Shaping a minibinder for a pyrophosphokinase

Let's begin with a tryptophan. It sits on an arginine-rich loop of our target, the 2-amino-4-hydroxy-6-hydroxymethyldihydropteridine pyrophosphokinase of Gammaproteobacteria, an enzyme of folate synthesis. Facing it is a helical binder of 70 residues. Every structure and effect you will hear about is computed, and none has been confirmed by experiment.

Here is the target: MPNGSDQVYLVTGSNSGNSQNYLKKAILLIERIKNTKIITTSSIYQSKSYGPIKQRDYLNQAIHIETKLNPFELLDQVLSVEDNLGRVREERWGPRIIDIDIVFYGDEEISTPNLTIPHYDWKNRDFFIACLEEISCPFVEGNGLSLKKVKKLV

And here is the starting binder: MTPEEILERMIFYLFREMDKARKFLAYNGVEERYAEDPEEREELREEREEYEEVLAIIMFLYEKLKEASQ

Here is the predicted structure of the unmutated complex.
């Protein structure tokens, strides 16, 4: 397995209270991951949920990184970032304040219970596609998925 | 609520449960890898196997409902 790629794409997400602030904190912590550098980040996107118009503030942001970590080492690091930012409730295995998904890791294909790359559902998630397209992720171009329920925030 | 709206909500709830199960498996995998107590490792292994089955069922339903919504 190669150690590293400059074609690694993460998508962060949060639907807890101060979500924009948590997405910003996630970027700062990701920058501190050893042997890893952020190349670019997308704008923050809000996706439509089921409920009132003033719905959940489910927000997403794509991050293009370069890393020397292999996919499983990177997974360990992003899970550590999630843990550092905490949980909605103080239960073991309770929901995290932030989710960080490894959506693509170069051309790697991994299918294990604890890690699936490409992300197992990326083709169905217009919010993943919207933010990844903004930063010119090569793996999502030409997918044709409708983005009708996704908005770019400021 | 229309049948189409009900279907969309069902797909949304399965999506959330699918993500929860996969995150559980990710964190459980790390904990199982570093557990030193044999009894603890066995408990983590049993939890992993249970959630693998739960995830397989949820993914199956999610894909079927997504197909039906097209």
């Amino acid at each position: 397995m190669p150690n590293g790629s400059d074609q690694v794409y993460l998508v962060t997400g949060s639907n807890s209270g101060n979500s924009q602030n948590y997405l910003k904190k996630a970027i700062l912590l990701i920058e501190r991951i050893k042997n890893t550098k952020i190349i670019t980040t997308s704008s923050i996107y809000q996706s439509k949920s089921y409920g009132p118009i003033k719905q959940r503030d489910y927000l997403n942001q794509a991050i293009h990184i370069e890393t020397k970590l292999n996919p499983f080492e990177l997974l360990d690091q992003v899970l550590s970032v999630e843990d550092n930012l905490g949980r909605v409730r103080e239960e073991r295995w309770g929901p995290r304040i932030i989710d960080i998904d490894i959506v693509f890791y170069g051309d790697e294909e991994i299918s294990t219970p604890n890690l699936t790359i490409p992300h197992y559902d990326w083709k169905n998630r217009d919010f993943f596609i919207a933010c990844l397209e903004e930063i010119s992720c090569p793996f999502v171009e030409g997918n044709g998925l409708s983005l009708k329920k996704v908005k770019k925030l400021v | 609520m229309t049948p189409e709206e009900i279907l969309e909500r069902m797909i949304f709830y399965l999506f959330r449960e699918m993500d929860k199960a996969r995150k559980f498996l990710a964190y459980n995998g790390v904990e199982e890898r570093y557990a030193e107590d044999p009894e603890e490792r066995e408990e983590l292994r049993e939890e992993r196997e249970e959630y693998e089955e739960v995830l397989a069922i949820i993914m199956f339903l999610y894909e079927k409902l997504k197909e039906a919504s097209q």

That tryptophan is the target's W93. The binder's first helix runs past it and also reaches the target's Y50, L79, Y120 and R125, while the second helix adds a few contacts. Mutations always belong to the binder, and the partners I name for them belong to the target. Each candidate is built from, and compared with, the best design so far, which I call the template.

1. We start with L44W, on the second helix, where the leucine only grazes the target's R92. Honestly, the mutant looks like a step backward in the prediction. The tryptophan cannot be placed with confidence, so its contacts offer no explanation. We keep the starting design.

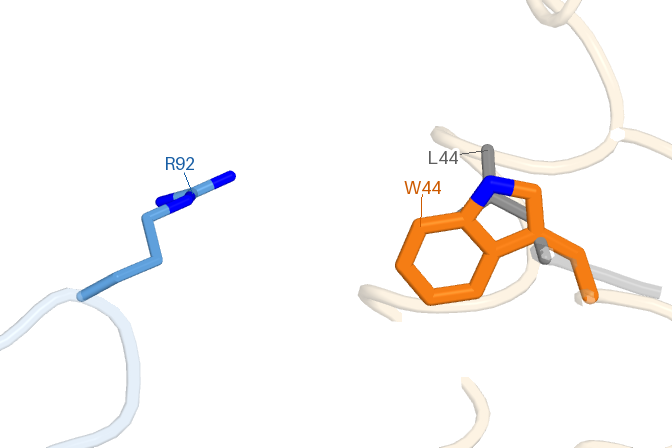
L44W beside the target's R92, with the old side chain gray, the new one orange and target residues blue. Each close-up shows one of several predicted models, with close polar atoms joined by dashes; the description keeps to bonds found in a majority of the models.

2. F15R replaces a phenylalanine on the first helix that rests against R125 and F127. Evaluated for its effect on predicted binding, the call is favorable, and this becomes the template. The arginine still lies along R125, despite their like charges, and forms a salt bridge with D121. A long, charged side chain probably suits this patch of mixed charge better than a ring does.

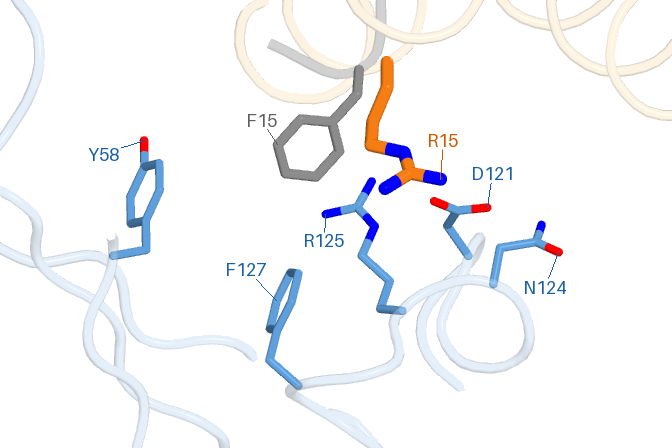
F15R with the target's D121, R125 and F127.

3. Next is A26Q, farther along the same helix, where alanine touches L79. With this mutation the binder is expected to bind more strongly, so we carry it forward. Glutamine reaches both L75 and L79, suggesting that it fills space the methyl group leaves empty. Elsewhere, the binder's E8 gains a hydrogen bond to Y50.

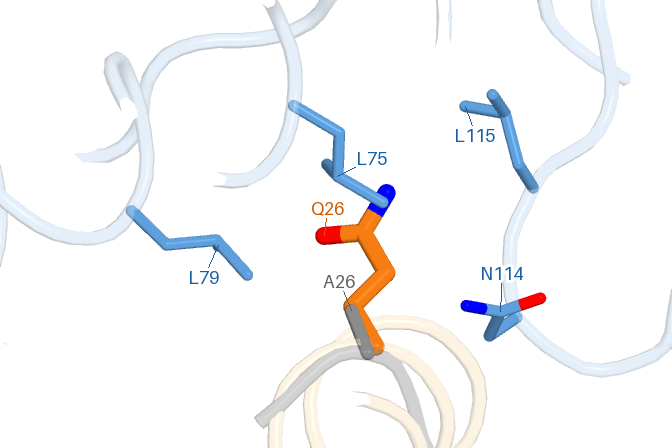
A26Q with the target's L75, L79, N114 and L115.

4. Now take E8F+R15W+R22Q. In the template, E8 hydrogen-bonds to Y50 and pairs with K149, R15 pairs with D121, and R22 hydrogen-bonds to T116 while leaning on Y120. The predicted interaction suffers badly, and the template stands. F8 finds no steady partner, W15 lies against Y58 and R125, and Q22 keeps only Y120. Losing polar links at all three positions may be the cause, but we cannot divide the blame.

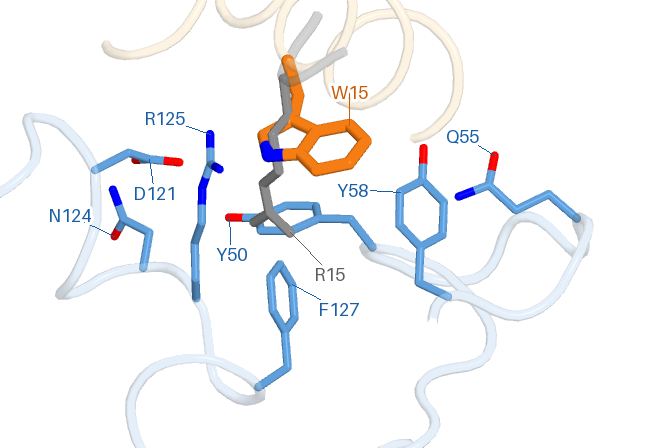
R15W with the target's Y58, D121, R125 and F127.

5. Y27E changes a first-helix tyrosine that contacts L79 and R96 and hydrogen-bonds to E82, R96 and the L79 backbone. On this mutation, predicted binding suffers, so tyrosine stays. Glutamate makes salt bridges with R87 and R96 and touches W93, but it gives up L79 and E82. The new charge pairs apparently cannot replace a ring that supplies both surface contact and hydrogen bonding.

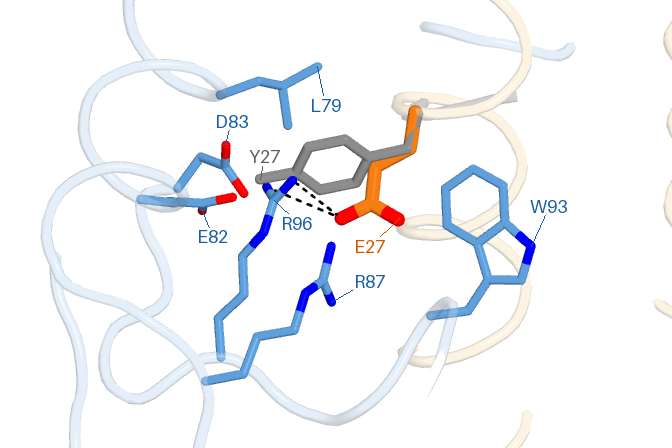
Y27E with the target's L79, E82, R87, W93 and R96.

6. Consider R9Y+Y13F+G29A, all on the first helix. R9 rests on Y50, Y13 touches G51 and hydrogen-bonds to its backbone, and G29 only brushes N114. Honestly, the modelled result looks like a wash, and we keep the template. Y9 hardly reaches Y50 and F13 loses steady contact, while A29 settles against N114. Small gains and losses may be cancelling.

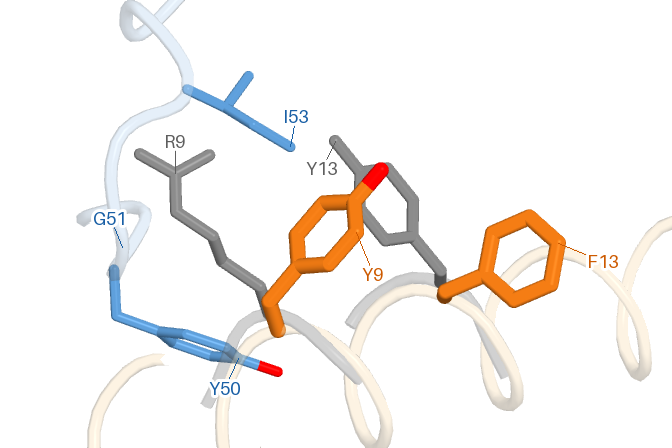
R9Y and Y13F with the target's Y50, G51 and I53.

7. In Y13N+E31L+K66R, the starting points are Y13's hold on G51, E31's salt bridge with R92, and K66's contact with N124 from the second helix. The computed call on binding is neutral, so nothing is adopted. N13 and L31 have no steady partners, whereas R66 adds a hydrogen bond to N124. Position 13 has again lost its contacts without a net penalty, which suggests they are dispensable.

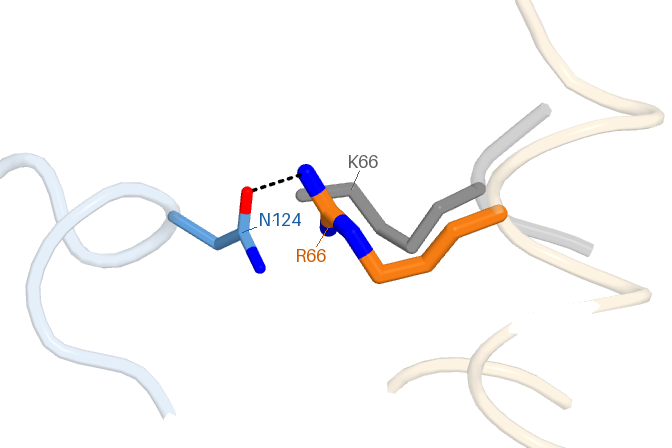
K66R with the target's N124.

8. Our next candidate is F12N+R15N+E47W. F12 lies against S49 and Y50, R15 pairs with D121, and E47, on the second helix, pairs with R92. Mutated this way, the binder is predicted to bind far less strongly, and we set it aside. N12 keeps only Y50, N15 hydrogen-bonds to D121, and W47 has no steady contact. The loss of a ring and of salt bridges could each contribute.

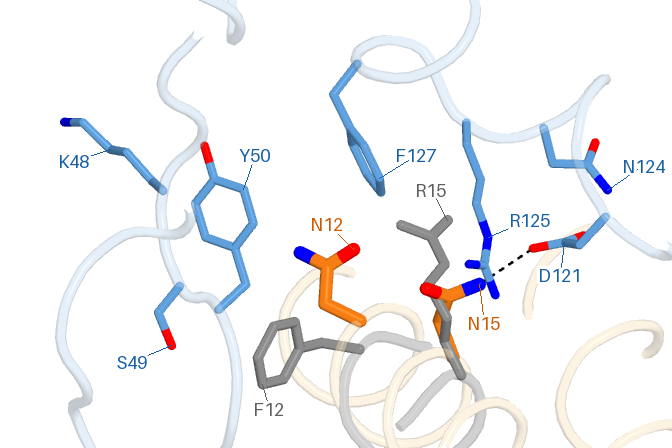
R15N and F12N with the target's S49, Y50, D121 and R125.

9. Here is R15N alone, replacing the arginine that pairs with D121 and lies along R125. The modelled interaction suffers, so arginine remains. Asparagine hydrogen-bonds to both residues, but being short and neutral, it probably cannot match a salt bridge combined with contact along the side chain. The drop is smaller than in the previous candidate, so the other mutations there likely added to the cost.

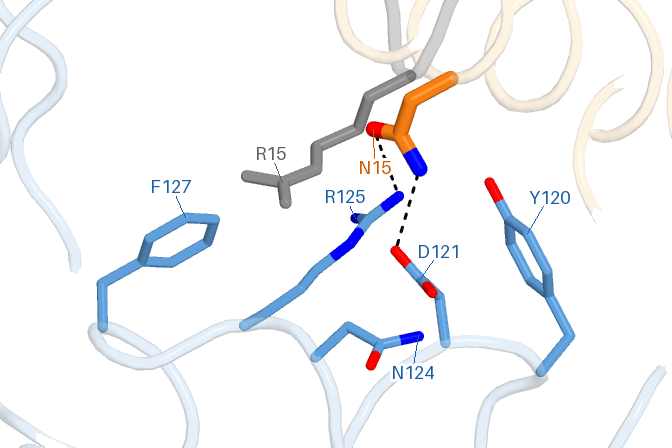
R15N with the target's D121 and R125.

10. R9Y+R22Y+V30L spans much of the first helix. R9 touches Y50, R22 engages T116 and Y120, and V30 just skims D76 and L79. Here predicted binding improves, and all three enter the template. Y9 covers Y50, G51 and P52, while L30 settles against D76 and L79. Y22 contacts N114, L115 and Y120 and hydrogen-bonds to the T116 backbone. Broader coverage is the likely reason, although no single mutation can claim the gain.

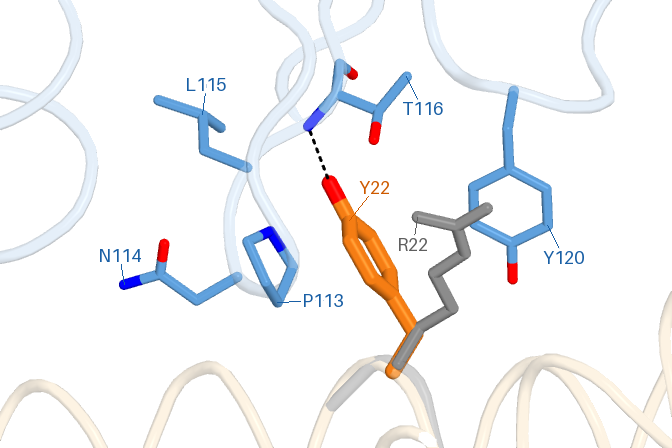
R22Y with the target's N114, L115, T116 and Y120.

11. K66G removes the side chain that touches N124, near the end of the second helix. Honestly, the prediction looks like a wash, and lysine stays. Glycine makes no steady contact, so the lysine's hold on this edge of the site seems to be worth little.

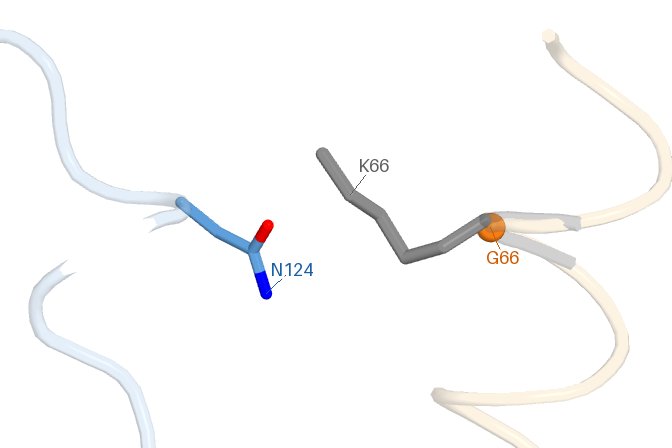
K66G with the target's N124.

12. R15E reverses the charge of the arginine that pairs with D121 and sits close to R125. The call on predicted binding is neutral, and the template is unchanged. Glutamate pairs with R125 and lies along it, while D121 becomes the like-charged neighbor. With opposite charges side by side on the target, either sign can apparently find a partner, an option that neither phenylalanine nor asparagine has.

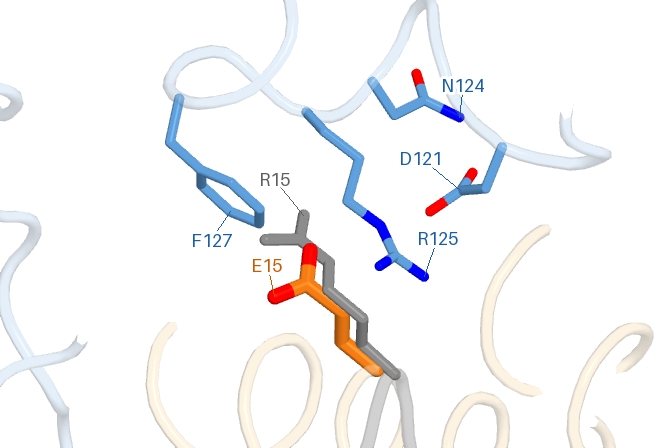
R15E with the target's D121 and R125.

13. One helical turn along is D19M. The aspartate hydrogen-bonds to Y120 and forms a salt bridge with R125. With methionine here, the binder is expected to bind far less strongly, so we retain aspartate. Methionine touches R125 but makes neither polar link, and the binder's E8 and Y9 also lose contacts at the Y50 end. Since this is a lone mutation, we can reasonably infer that the carboxylate is an anchor.

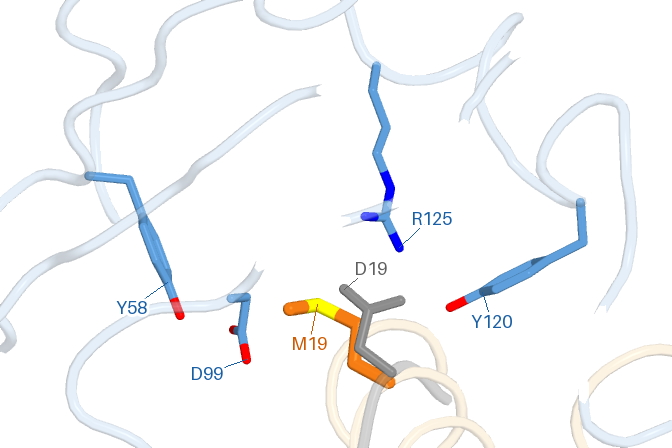
D19M with the target's Y120 and R125.

14. R16E+K66L changes a residue on each helix: R16 hydrogen-bonds to Y58, and K66 touches N124. The computed interaction benefits, and both mutations go forward. E16 and L66 keep those same partners, while the binder's F12 gains contact with Y58. So little changes that the contacts do not really explain the gain or tell us which mutation supplies it.

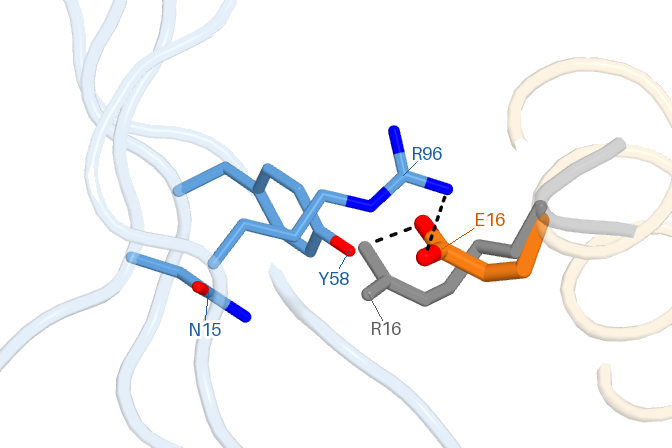
R16E with the target's N15, Y58 and R96.

15. Now for E31D+R33K+L55F. In this template, E31 and the second helix's L55 have no steady partners, and R33 pairs with D76. For this trio, predicted binding improves, giving us a new template. D31 grazes R92, K33 preserves the salt bridge, and F55 reaches Y120. Added aromatic contact with Y120 is a plausible reason, though F55 is not tested alone.

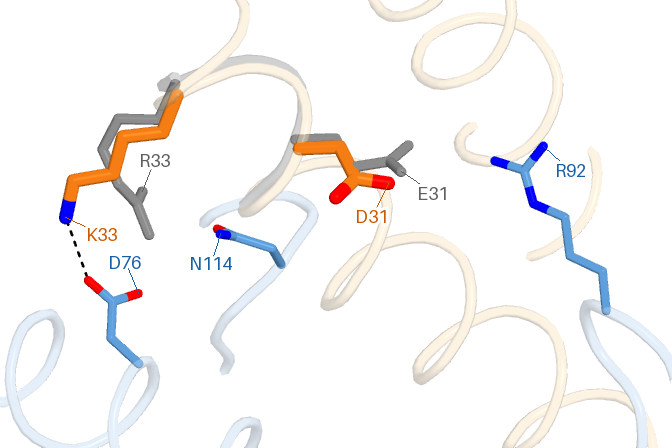
R33K and E31D with the target's D76, R92 and N114.

16. In F12S+F55V+L66H, we replace F12, which spans S49, Y50 and Y58, along with F55 against Y120 and L66 against N124. Honestly, the prediction looks like a large step backward, and the template holds. S12 retains only Y50, V55 loses steady contact, and H66 still touches N124. Removing two rings from the target's tyrosines probably costs the most, but their shares are unknown.

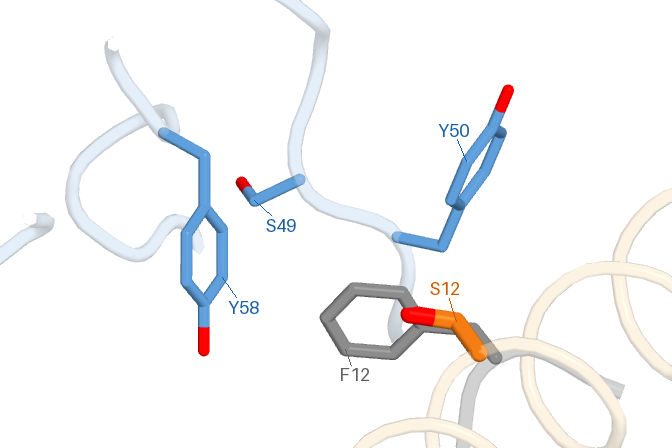
F12S with the target's S49, Y50 and Y58.

17. Take E16I+Q26L+K33N. E16 hydrogen-bonds to Y58, Q26 now touches L79 and N114 and hydrogen-bonds to the N114 backbone, and K33 pairs with D76. The computed call on binding is unfavorable, so none is kept. I16 only brushes Y58, L26 lies against L75, N114 and L115, and N33 has no steady partner. Each position loses a polar link, and the new hydrophobic contacts seem unable to compensate.

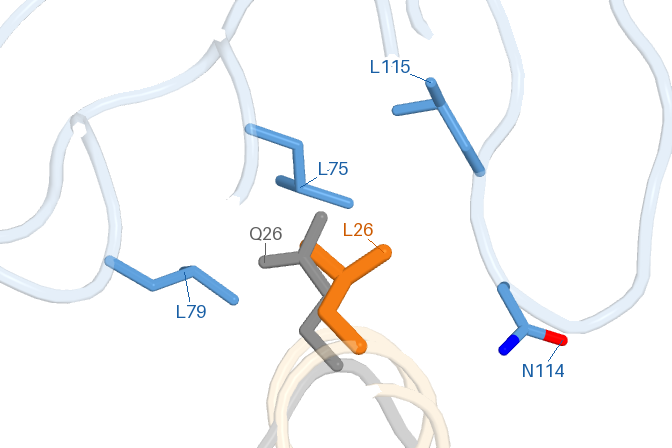
Q26L with the target's L75, L79, N114 and L115.

18. R15F+Q26K+Y27F acts on the first helix. R15 now rests on R125 and F127, Q26 engages L79 and N114, and Y27 hydrogen-bonds to E82, R96 and the L79 backbone. So mutated, the binder is predicted to bind far less strongly, and the template stays. F15 keeps both neighbors, and K26 trades N114 for a salt bridge with D101. F27 contacts L79, D83 and R96 without any hydrogen bonds. The missing hydroxyl is a suspect, but so are the other two mutations, especially as phenylalanine already fared worse than arginine at 15.

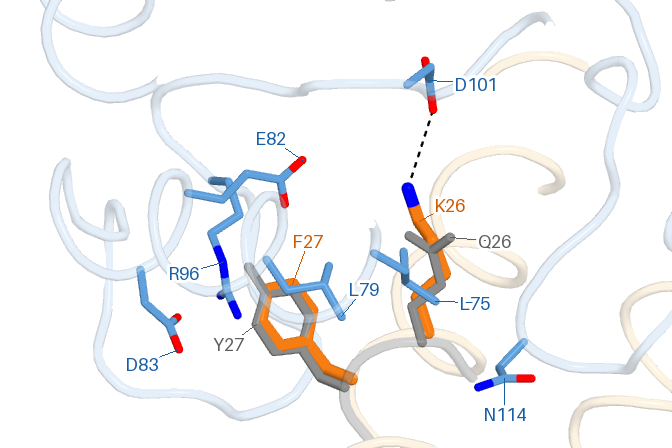
Y27F and Q26K with the target's L79, E82, R96, D101 and N114.

The best design overall is therefore candidate 15, carrying R9Y+F15R+R16E+R22Y+A26Q+V30L+E31D+R33K+L55F+K66L. Its interface is modelled with confidence, and it is predicted to bind far better than the starting design.

Its sequence is: MTPEEILEYMIFYLREEMDKAYKFLQYNGLDEKYAEDPEEREELREEREEYEEVFAIIMFLYEKLLEASQ

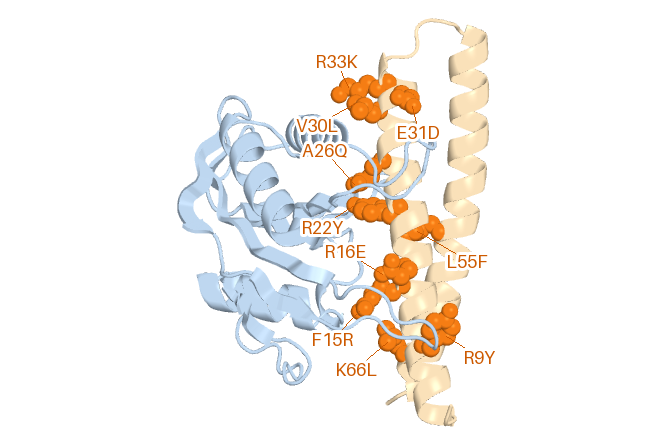
The final complex, with the target pale blue, the binder pale orange and side chains that differ from the start as orange spheres.

So what does this target want? The predictions favor a first helix held by polar anchors, most clearly aspartate at binder position 19, facing Y120 and R125, and tyrosine at 27, among L79, E82 and R96. At 15 they favor a charged side chain, with arginine and glutamate faring alike, although the final arginine no longer shows its bridge to D121. At 26, glutamine does better than alanine.

Evidence from combined mutations also supports aromatic rings at binder positions 9 and 12 for the Y50 loop, and at 22 and 55 for Y120. It is consistent with leucine at 30, a hydrogen-bonding residue at 16 and a positive charge at 33. The binder's K23 pairs with E82 and its F24 meets our opening tryptophan, W93, but neither is ever varied. Positions 13 and 66 appear more forgiving.

The predictions argue against tryptophan at 44, asparagine at 15, shrinking the interface rings at 12 and 55, and trading polar anchors for hydrophobic bulk. Above all, they favor preserving the aspartate at 19 and the tyrosine at 27 while filling the space around them.